Student: How does a small helical binder hold a surface that mixes acidic helices with strands carrying both charged and nonpolar side chains? Our target is a DUF1851 domain-containing protein from Schumannella, possibly just one domain of it.

Target sequence: MPQIPDFVPAAPVPAATIERYRGRIPDPVLAVWQSQGFGDGVGGWLKVIDPDLTIERLGDALPAPGLIPLFATALADIVVWDEARQKSRVLLYRYGRVDPFATNFDLAIGDLSDPEALAEDWLWEPFPAVVARLGRPAYADAFMYVPLLALGGPESPDHLDTGDLLTHVQLITQLAGPLQYV

Starting minibinder: SEEERLFREAYRELKRLMKEYLDHVRGGDYEEARRIYEQILAKYKEYKKEFNKERSKILDQLFDEYEDFLIF

Here is the predicted structure of the unmutated complex.
């Protein structure tokens, strides 16, 4: 089973959480919970997040009920599992949209070692520059555009600054409205 | 292997076309979106003949991932 590279653990996943989600989320993600826990990897790009905390904190900032948040990026994107549809989506709050995402998490996690996949599938382009300038964000933090892209801010890594990830998602949703599929 | 490399190149090409398609739909450029969608269908049919059943199922999964975003 593939693992997230360069992983820094934040907390173990409680046994109760593992059992609550067993059979409901993709097996490779459950394997990451069991072997690596909650934490971040890929130089700080990708976070394995607590779905229960994220659902509680985000509420209506999630675009639909029944979405299970599994990962976040350092740019406050959130990868969710849609249990009813058996598909993943990426919530791109920085762009105000929902994108399709990989259903095969063995491949998606395995591709985290591939720079081309990071560029094409994870939209990580501004991360190398901003992390070089500001350092690896803390587990609860992400980089946000100041001002927000939705408010006309320029899309440049020089305009990224650090803040609390879940607070940012709430703020973007309040200011820019709900995410759009199309 | 060379066959595996060719398949991964085909898969990535289809995924890039899917992303371009969606960008044009979101931008309201429906004529270009339709043109790209026709390209996707043509390449999908070609690749399903070229690769084995297991790889063909992986291509089907890619279409499933985009299903809710297709408008044609």
């Amino acid at each position: 089973m593939p693992q997230i590279p360069d992983f820094v653990p934040a907390a173990p996943v409680p046994a109760a959480t593992i059992e609550r989600y067993r059979g409901r989320i993709p097996d490779p993600v459950l394997a990451v919970w069991q072997s690596q826990g909650f934490g971040d990897g890929v130089g700080g790009w990708l976070k394995v997040i607590d779905p229960d905390l994220t659902i509680e904190r985000l509420g209506d900032a999630l675009p639909a009920p029944g979405l299970i948040p599994l990962f976040a990026t350092a740019l406050a994107d959130i990868v969710v599992w849609d249990e009813a549809r058996q598909k993943s989506r990426v919530l791109l709050y920085r762009y105000g949209r929902v994108d399709p995402f990989a259903t095969n998490f063995d491949l998606a996690i395995g591709d985290l070692s591939d720079p081309e996949a990071l560029a094409e599938d994870w939209l990580w382009e501004p991360f190398p520059a901003v992390v070089a300038r500001l350092g690896r964000p803390a587990y609860a933090d992400a980089f946000m555009y100041v001002p927000l892209l939705a408010l006309g801010g320029p899309e440049s890594p020089d305009h990224l600054d650090t803040g609390d990830l879940l607070t940012h998602v709430q703020l973007i949703t309040q200011l820019a409205g709900p995410l759009q599929y199309v | 292997s060379e066959e595996e490399r060719l398949f991964r190149e085909a898969y990535r090409e289809l995924k890039r076309l899917m992303k371009e398609y969606l960008d044009h739909v979101r931008g309201g450029d429906y004529e270009e979106a339709r043109r790209i969608y026709e390209q996707i269908l043509a390449k999908y049919k070609e690749y399903k003949k070229e690769f084995n059943k297991e790889r063909s199922k992986i291509l089907d999964q890619l279409f499933d991932e985009y299903e809710d975003f297709l408008i044609f």

Tutor: It has to pair charges and cover nonpolar patches without stranding polar groups away from water. Helix 1 of the binder offers arginines and lysines to the target's acidic residues, while helix 3 lies against its strands. Every structure and binding effect here comes from a prediction model's assessment of the interface, and none is measured. Each design is compared with the template, the best binder up to that point.

Student: What does p.Lys15Pro do in helix 1?

Tutor: It is predicted to diminish binding. Lys15 forms a salt bridge with target Asp121, whereas proline makes no lasting contact. The lost charge pair probably matters, and proline may also distort the helix.

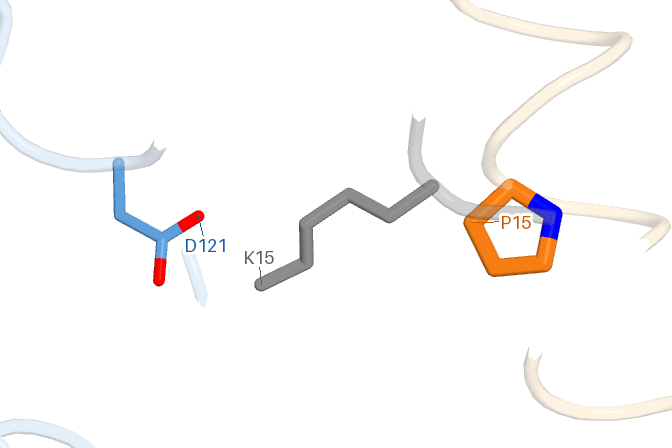
The p.Lys15Pro substitution near target Asp121, with the old side chain gray, the new one orange and target residues blue. These views use one predicted model apiece and draw its polar contacts as dashes; only those that persist from model to model count as bonds in the text.

Student: And p.Glu65Arg/p.Glu67Asp/p.Phe69Met, all in helix 3?

Tutor: Computed binding goes down sharply. Asp67 keeps the salt bridge to target Lys87, but Arg65 trades backbone hydrogen bonds with target Arg89 and Thr103 for contacts with Pro100, Phe101 and Asp121. Phe69 covers the target's Arg89, Val98, Asp99, Pro100 and Tyr181; methionine reaches only Arg89 and Pro100. Either rearrangement could be responsible.

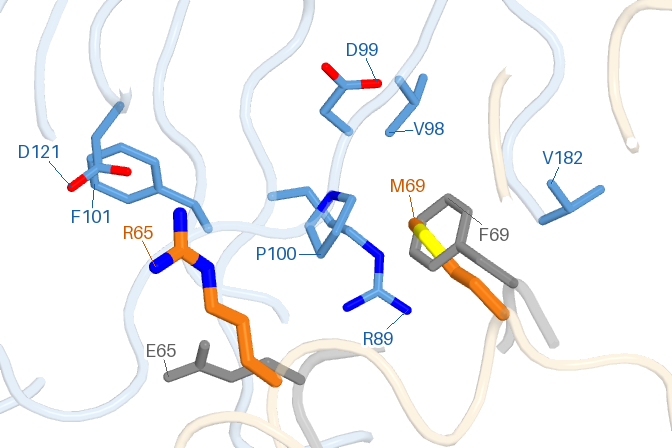
The p.Glu65Arg/p.Phe69Met substitutions with target Arg89, Pro100, Phe101 and Asp121.

Student: How about p.Lys19Tyr/p.Glu65Arg/p.Phe69Glu?

Tutor: Predicted affinity is far lower, and the binder has no reliable placement. In the template, Lys19 pairs with target Asp121 and hydrogen-bonds to the backbone of Glu120. Tyrosine lacks that charge, though the helix 3 substitutions may share the blame.

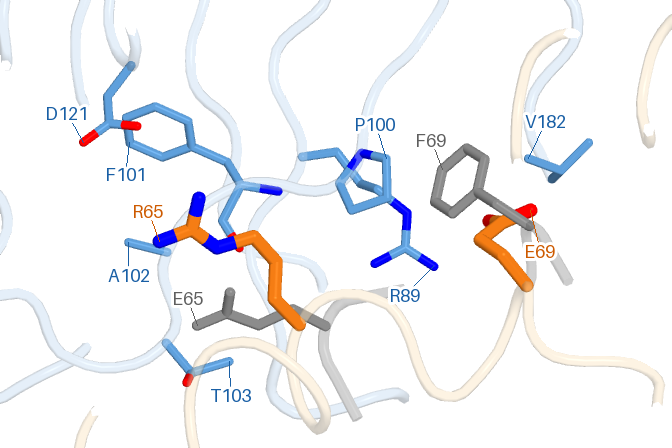
The p.Glu65Arg/p.Phe69Glu substitutions with target Arg89, Pro100, Ala102 and Thr103.

Student: What about p.Glu65Leu alone?

Tutor: That is predicted to boost binding, and it becomes the template. Leu65 keeps the backbone hydrogen bond to target Arg89 and rests against Pro100, Ala102 and Thr103. This largely nonpolar patch probably suits leucine better than a carboxylate. Binder Tyr11 and Gln61 also gain contacts with target Thr103.

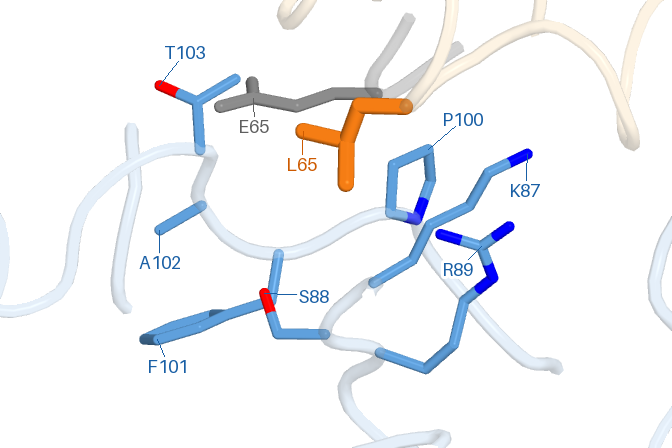
The p.Glu65Leu substitution with target Arg89, Pro100, Ala102 and Thr103.

Student: How does p.Tyr11Leu/p.Asp68Gln/p.Ile71Tyr compare?

Tutor: It is expected to hurt badly. Leu11 loses tyrosine's hydrogen bond to target Thr103 and only grazes Leu107. Gln68 makes neutral hydrogen bonds to target Lys87 and Arg89 where aspartate made salt bridges. Position 71 has no stable contact either way, so I suspect the other two.

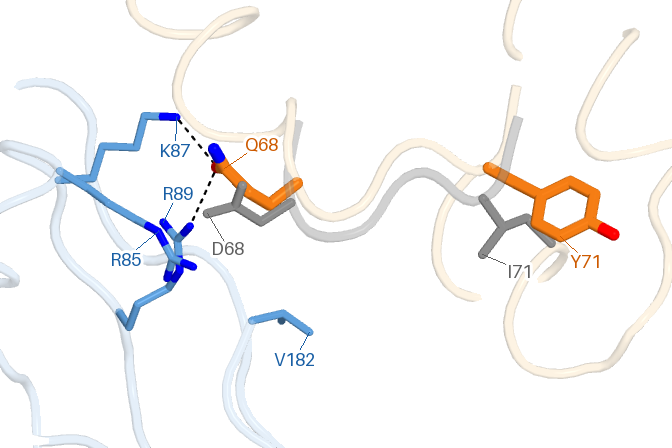
The p.Asp68Gln/p.Ile71Tyr substitutions with target Arg85, Lys87, Arg89 and Val182.

Student: And p.Gln61Met/p.Glu67His/p.Phe69Leu?

Tutor: This design is predicted to weaken binding greatly. Met61 touches target Thr103 as glutamine does, and His67 gives up only a marginal contact with target Lys87. Leu69 retains just target Pro100 from the ring's broad footprint. That is the most visible loss, but it is not isolated.

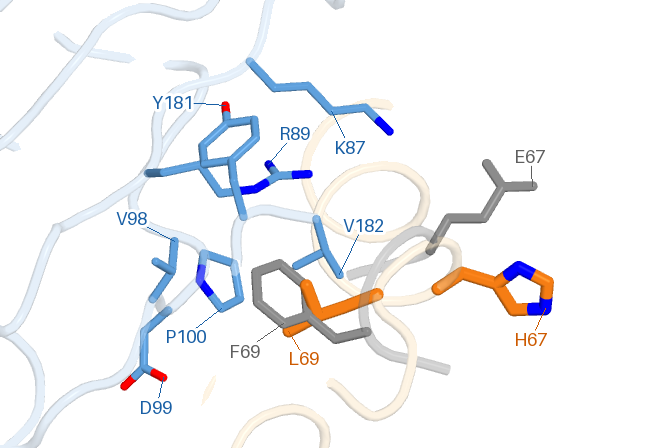
The p.Glu67His/p.Phe69Leu substitutions with target Lys87, Arg89, Pro100 and Tyr181.

Student: What happens with p.Arg8Tyr/p.Arg16Lys/p.Glu67Val?

Tutor: Computed binding goes up, so all three join Leu65 in the template. Neither arginine has a persistent contact in the preceding template. Now Tyr8 hydrogen-bonds to target Asp111 and Asp114, and Lys16 pairs with target Glu120. Val67, like glutamate, just brushes target Lys87. The new helix 1 bonds plausibly explain the gain.

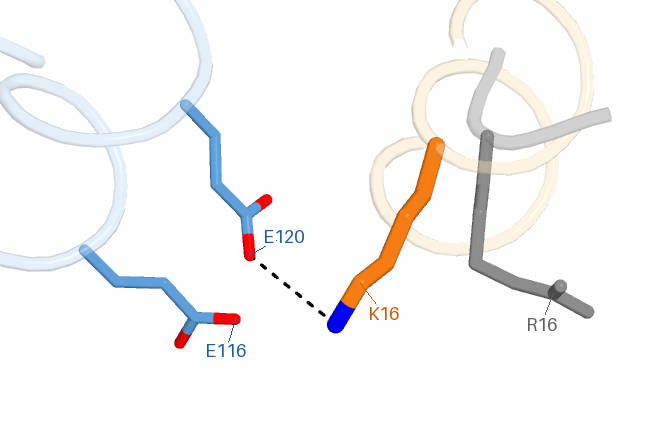
The p.Arg16Lys substitution with target Glu116 and Glu120.

Student: What follows from p.Arg12Glu/p.Lys19Tyr/p.Val67Thr?

Tutor: Predicted affinity is much lower, with no dependable binding position. The template's Arg12 and Lys19 pair with target Glu120 and Asp121, respectively. Reversing one charge and removing the other probably spoils the match to that acidic helix, outweighing anything at the peripheral position 67.

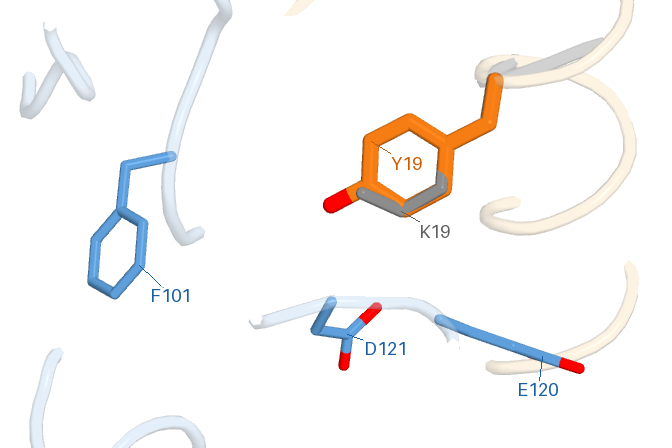
The p.Lys19Tyr substitution, overlaid on the template's pose, with target Phe101, Glu120 and Asp121.

Student: And p.Tyr8His/p.Leu62Gln/p.Phe69Glu?

Tutor: Computed binding is essentially unchanged, and the template stays. His8 keeps the hydrogen bond to target Asp111 but not Asp114, and position 62 still skims target Thr103. Glu69 touches only target Pro100. The contacts do not explain why these losses cost so little, but the result cautions against blaming earlier drops on losing Phe69 alone.

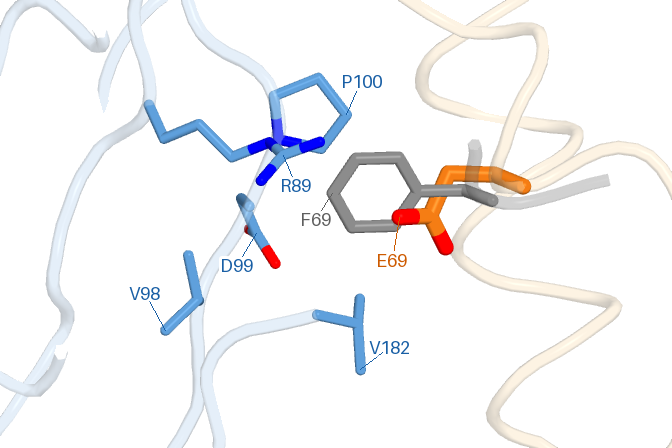
The p.Phe69Glu substitution with target Arg89, Val98, Asp99, Pro100 and Val182.

Student: What of p.Tyr8Lys/p.Tyr11Phe/p.Leu22Phe, along helix 1?

Tutor: It is predicted to diminish binding severely, leaving the pose uncertain. It removes the hydroxyls through which Tyr8 bonds to target Asp111 and Asp114, and Tyr11 to target Thr103. A ring might also crowd target Pro100, where Leu22 sits. These effects cannot be separated.

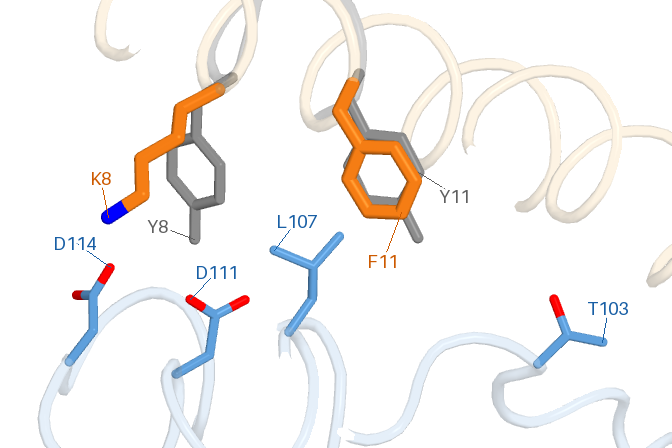
The p.Tyr8Lys/p.Tyr11Phe substitutions with target Thr103, Leu107, Asp111 and Asp114.

Student: How does p.Lys15Asp/p.Leu22Phe/p.Leu62Lys fare?

Tutor: Computed binding goes far down, and no convincing complex emerges. Aspartate replaces the lysine paired with target Asp121, so repulsion is likely, consistent with the proline result. Phe22 may again fit poorly against target Pro100, while Leu62 has little contact to lose.

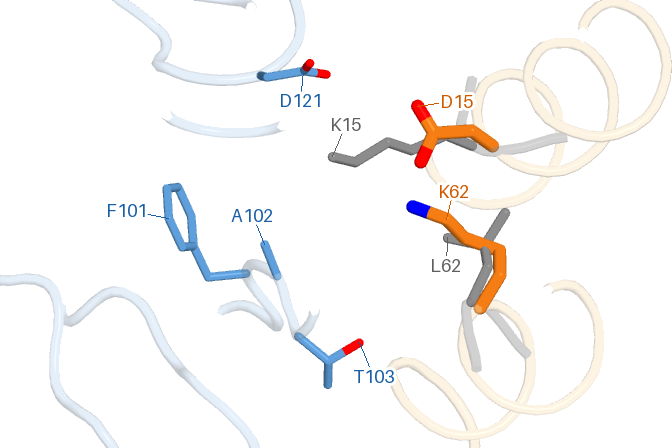
The p.Lys15Asp/p.Leu62Lys substitutions with target Phe101, Ala102, Thr103 and Asp121.

Student: And p.Tyr11Asn/p.Gln61Lys/p.Asp64Gln?

Tutor: That is expected to hurt considerably, and the binder cannot be placed with confidence. In the template, Tyr11 lies against target Thr103 and Leu107, Gln61 against Thr103, and Asp64 pairs with target Lys87. Asparagine is probably too small to replace the ring, and Gln64 has no charge for a salt bridge.

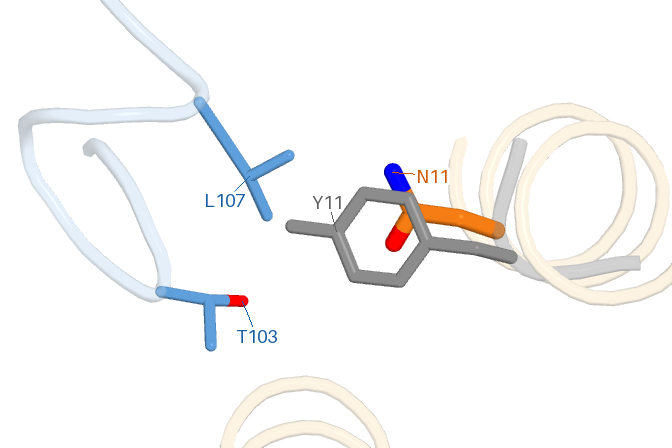
The p.Tyr11Asn substitution, overlaid on the template's pose, with target Thr103 and Leu107.

Student: What about p.Lys16Arg/p.Ser56Ala/p.Phe72Gln?

Tutor: This is predicted to strengthen binding, and it becomes the template. Restored Arg16 pairs with target Glu120 as lysine does, and position 56 stays clear of the target. At the binder's tip, Phe72 has no regular partner, but Gln72 hydrogen-bonds to target Arg89 and lies against Arg85 and Tyr181. That polar fit is the likeliest contributor, although binder Lys15 also gains a bond to the backbone of target Phe101.

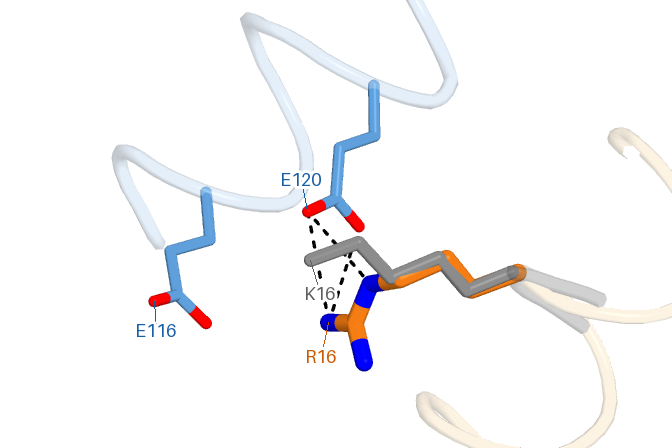
The p.Lys16Arg substitution with target Glu116 and Glu120.

Student: How does p.Arg26Gln/p.Tyr37Met/p.Leu65Gln do?

Tutor: Predicted affinity is far lower, without a trustworthy pose. Despite the like charge of target Arg97 nearby, binder Arg26 pairs with target Asp99 and bonds to the backbones of Val98 and Tyr181. Glutamine cannot keep that salt bridge, and at 65 it puts a polar group on the nonpolar patch. Tyr37, in helix 2, makes no steady contact.

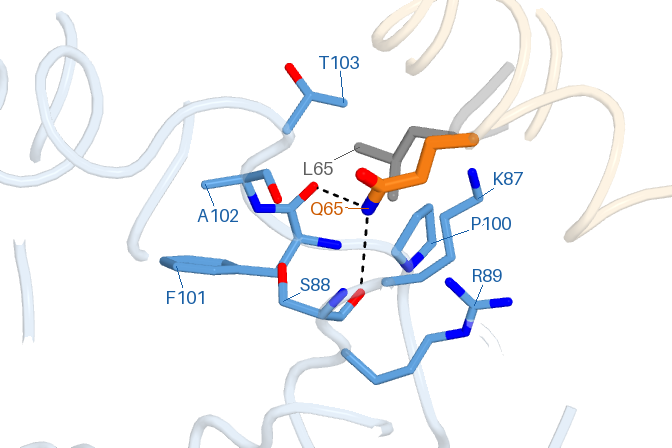
The p.Leu65Gln substitution with target Lys87, Pro100, Ala102 and Thr103.

Student: And p.Lys19Val/p.Leu65Val/p.Leu70Gln?

Tutor: Computed binding goes down steeply. Val19 loses lysine's hold on target Glu120 and Asp121. Val65 still touches target Lys87 and Pro100 but misses Ala102 and Thr103, suggesting that length matters as well as nonpolar character. Gln70 loses only a faint contact with target Val182.

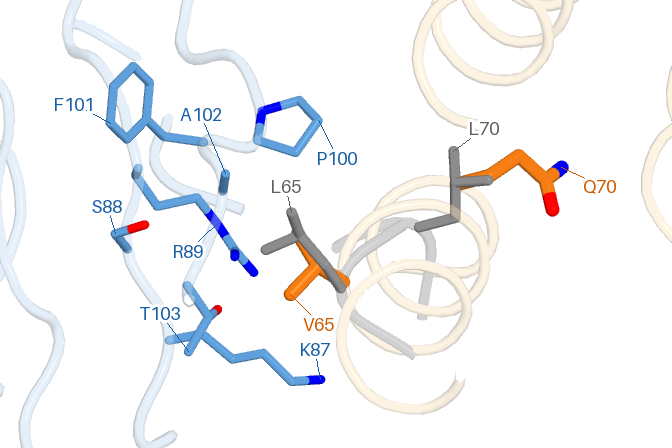
The p.Leu65Val/p.Leu70Gln substitutions with target Lys87, Pro100, Ala102 and Thr103.

Student: What does p.Tyr11Phe do by itself?

Tutor: It is predicted to weaken binding. Both rings rest on target Leu107, and Tyr11 has no hydrogen bond to the target in this template, so the local contacts offer no explanation. Binder Lys15 and Arg26 lose their bonds to the backbones of target Phe101 and Tyr181, which may reflect a small shift in seating.

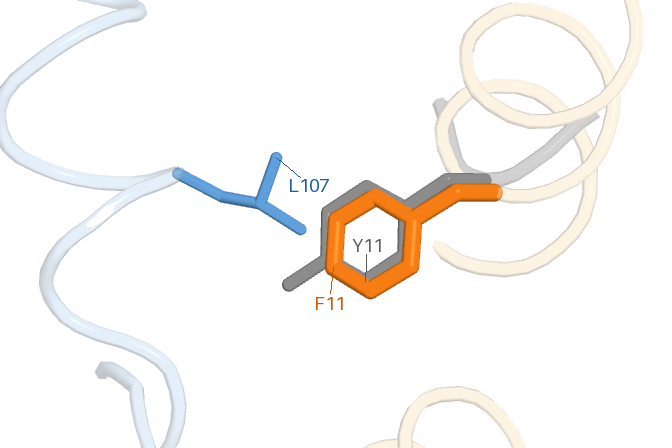
The p.Tyr11Phe substitution with target Leu107.

Student: What about p.Tyr8Arg/p.Arg12Tyr/p.Asp68Gln?

Tutor: It is expected to hurt a great deal, and the model finds no secure placement. The template's Arg12 bridges target Asp111, Glu120 and Asp121, while Asp68 pairs with target Arg85 and Arg89. Both charges go, along with Tyr8, and an arginine at 8 apparently cannot compensate.

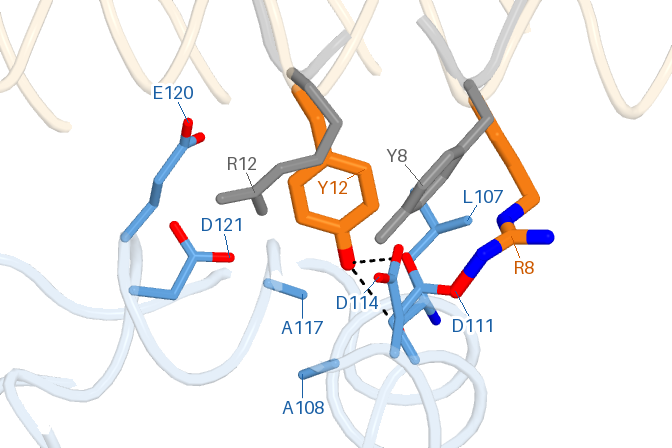
The p.Tyr8Arg/p.Arg12Tyr substitutions with target Asp111, Asp114, Glu120 and Asp121.

Student: And p.Arg12Asn/p.Lys15Arg/p.Asp68Tyr?

Tutor: Predicted affinity is much lower, with the pose unresolved. Asn12 and Tyr68 remove the same two charges, which probably matters most. Arg15 stays positive, but might not fit between target Phe101 and Asp121 as lysine does.

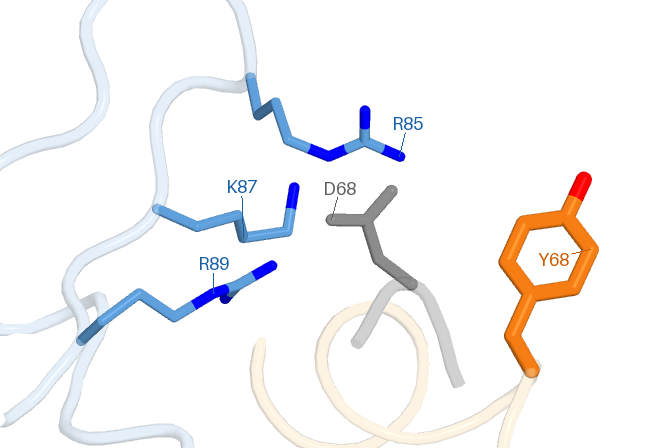
The p.Asp68Tyr substitution, overlaid on the template's pose, with target Arg85, Lys87 and Arg89.

Student: Which design is best overall?

Tutor: The one carrying p.Arg8Tyr/p.Ser56Ala/p.Glu65Leu/p.Glu67Val/p.Phe72Gln relative to the start. Its predicted affinity is far higher, and its interface is modelled with confidence.

Its sequence: SEEERLFYEAYRELKRLMKEYLDHVRGGDYEEARRIYEQILAKYKEYKKEFNKERAKILDQLFDLYVDFLIQ

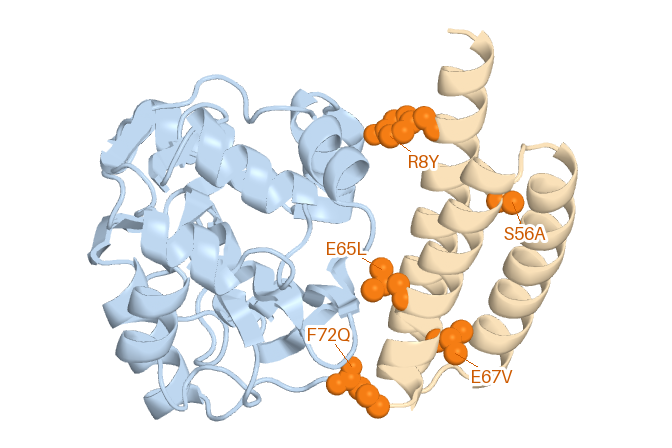
The whole final complex, with the target pale blue, the binder pale orange and side chains that differ from the start as orange spheres.

Student: So what does this target want from a binder?

Tutor: On helix 1, the predictions favor positive side chains at 12, 15, 16 and 19, facing target Asp111, Glu120 and Asp121, and Arg26 beside target Asp99. They also favor tyrosine at 11 against target Leu107, a ring that can hydrogen-bond at 8, and leucine at 22 on target Pro100.

On helix 3, they favor leucine at 65 over the target's Pro100, Ala102 and Thr103, and aspartates at 64 and 68 facing its Lys87, Arg85 and Arg89, with glutamine at 72 just beyond. Phe69 packs broadly, although one design tolerates its replacement.

They argue against proline at 15, neutralizing or reversing the paired charges, and short or polar side chains at 65. The evidence is clearest at 11, 15 and 65, where single substitutions are compared; the rest is inferred from combinations.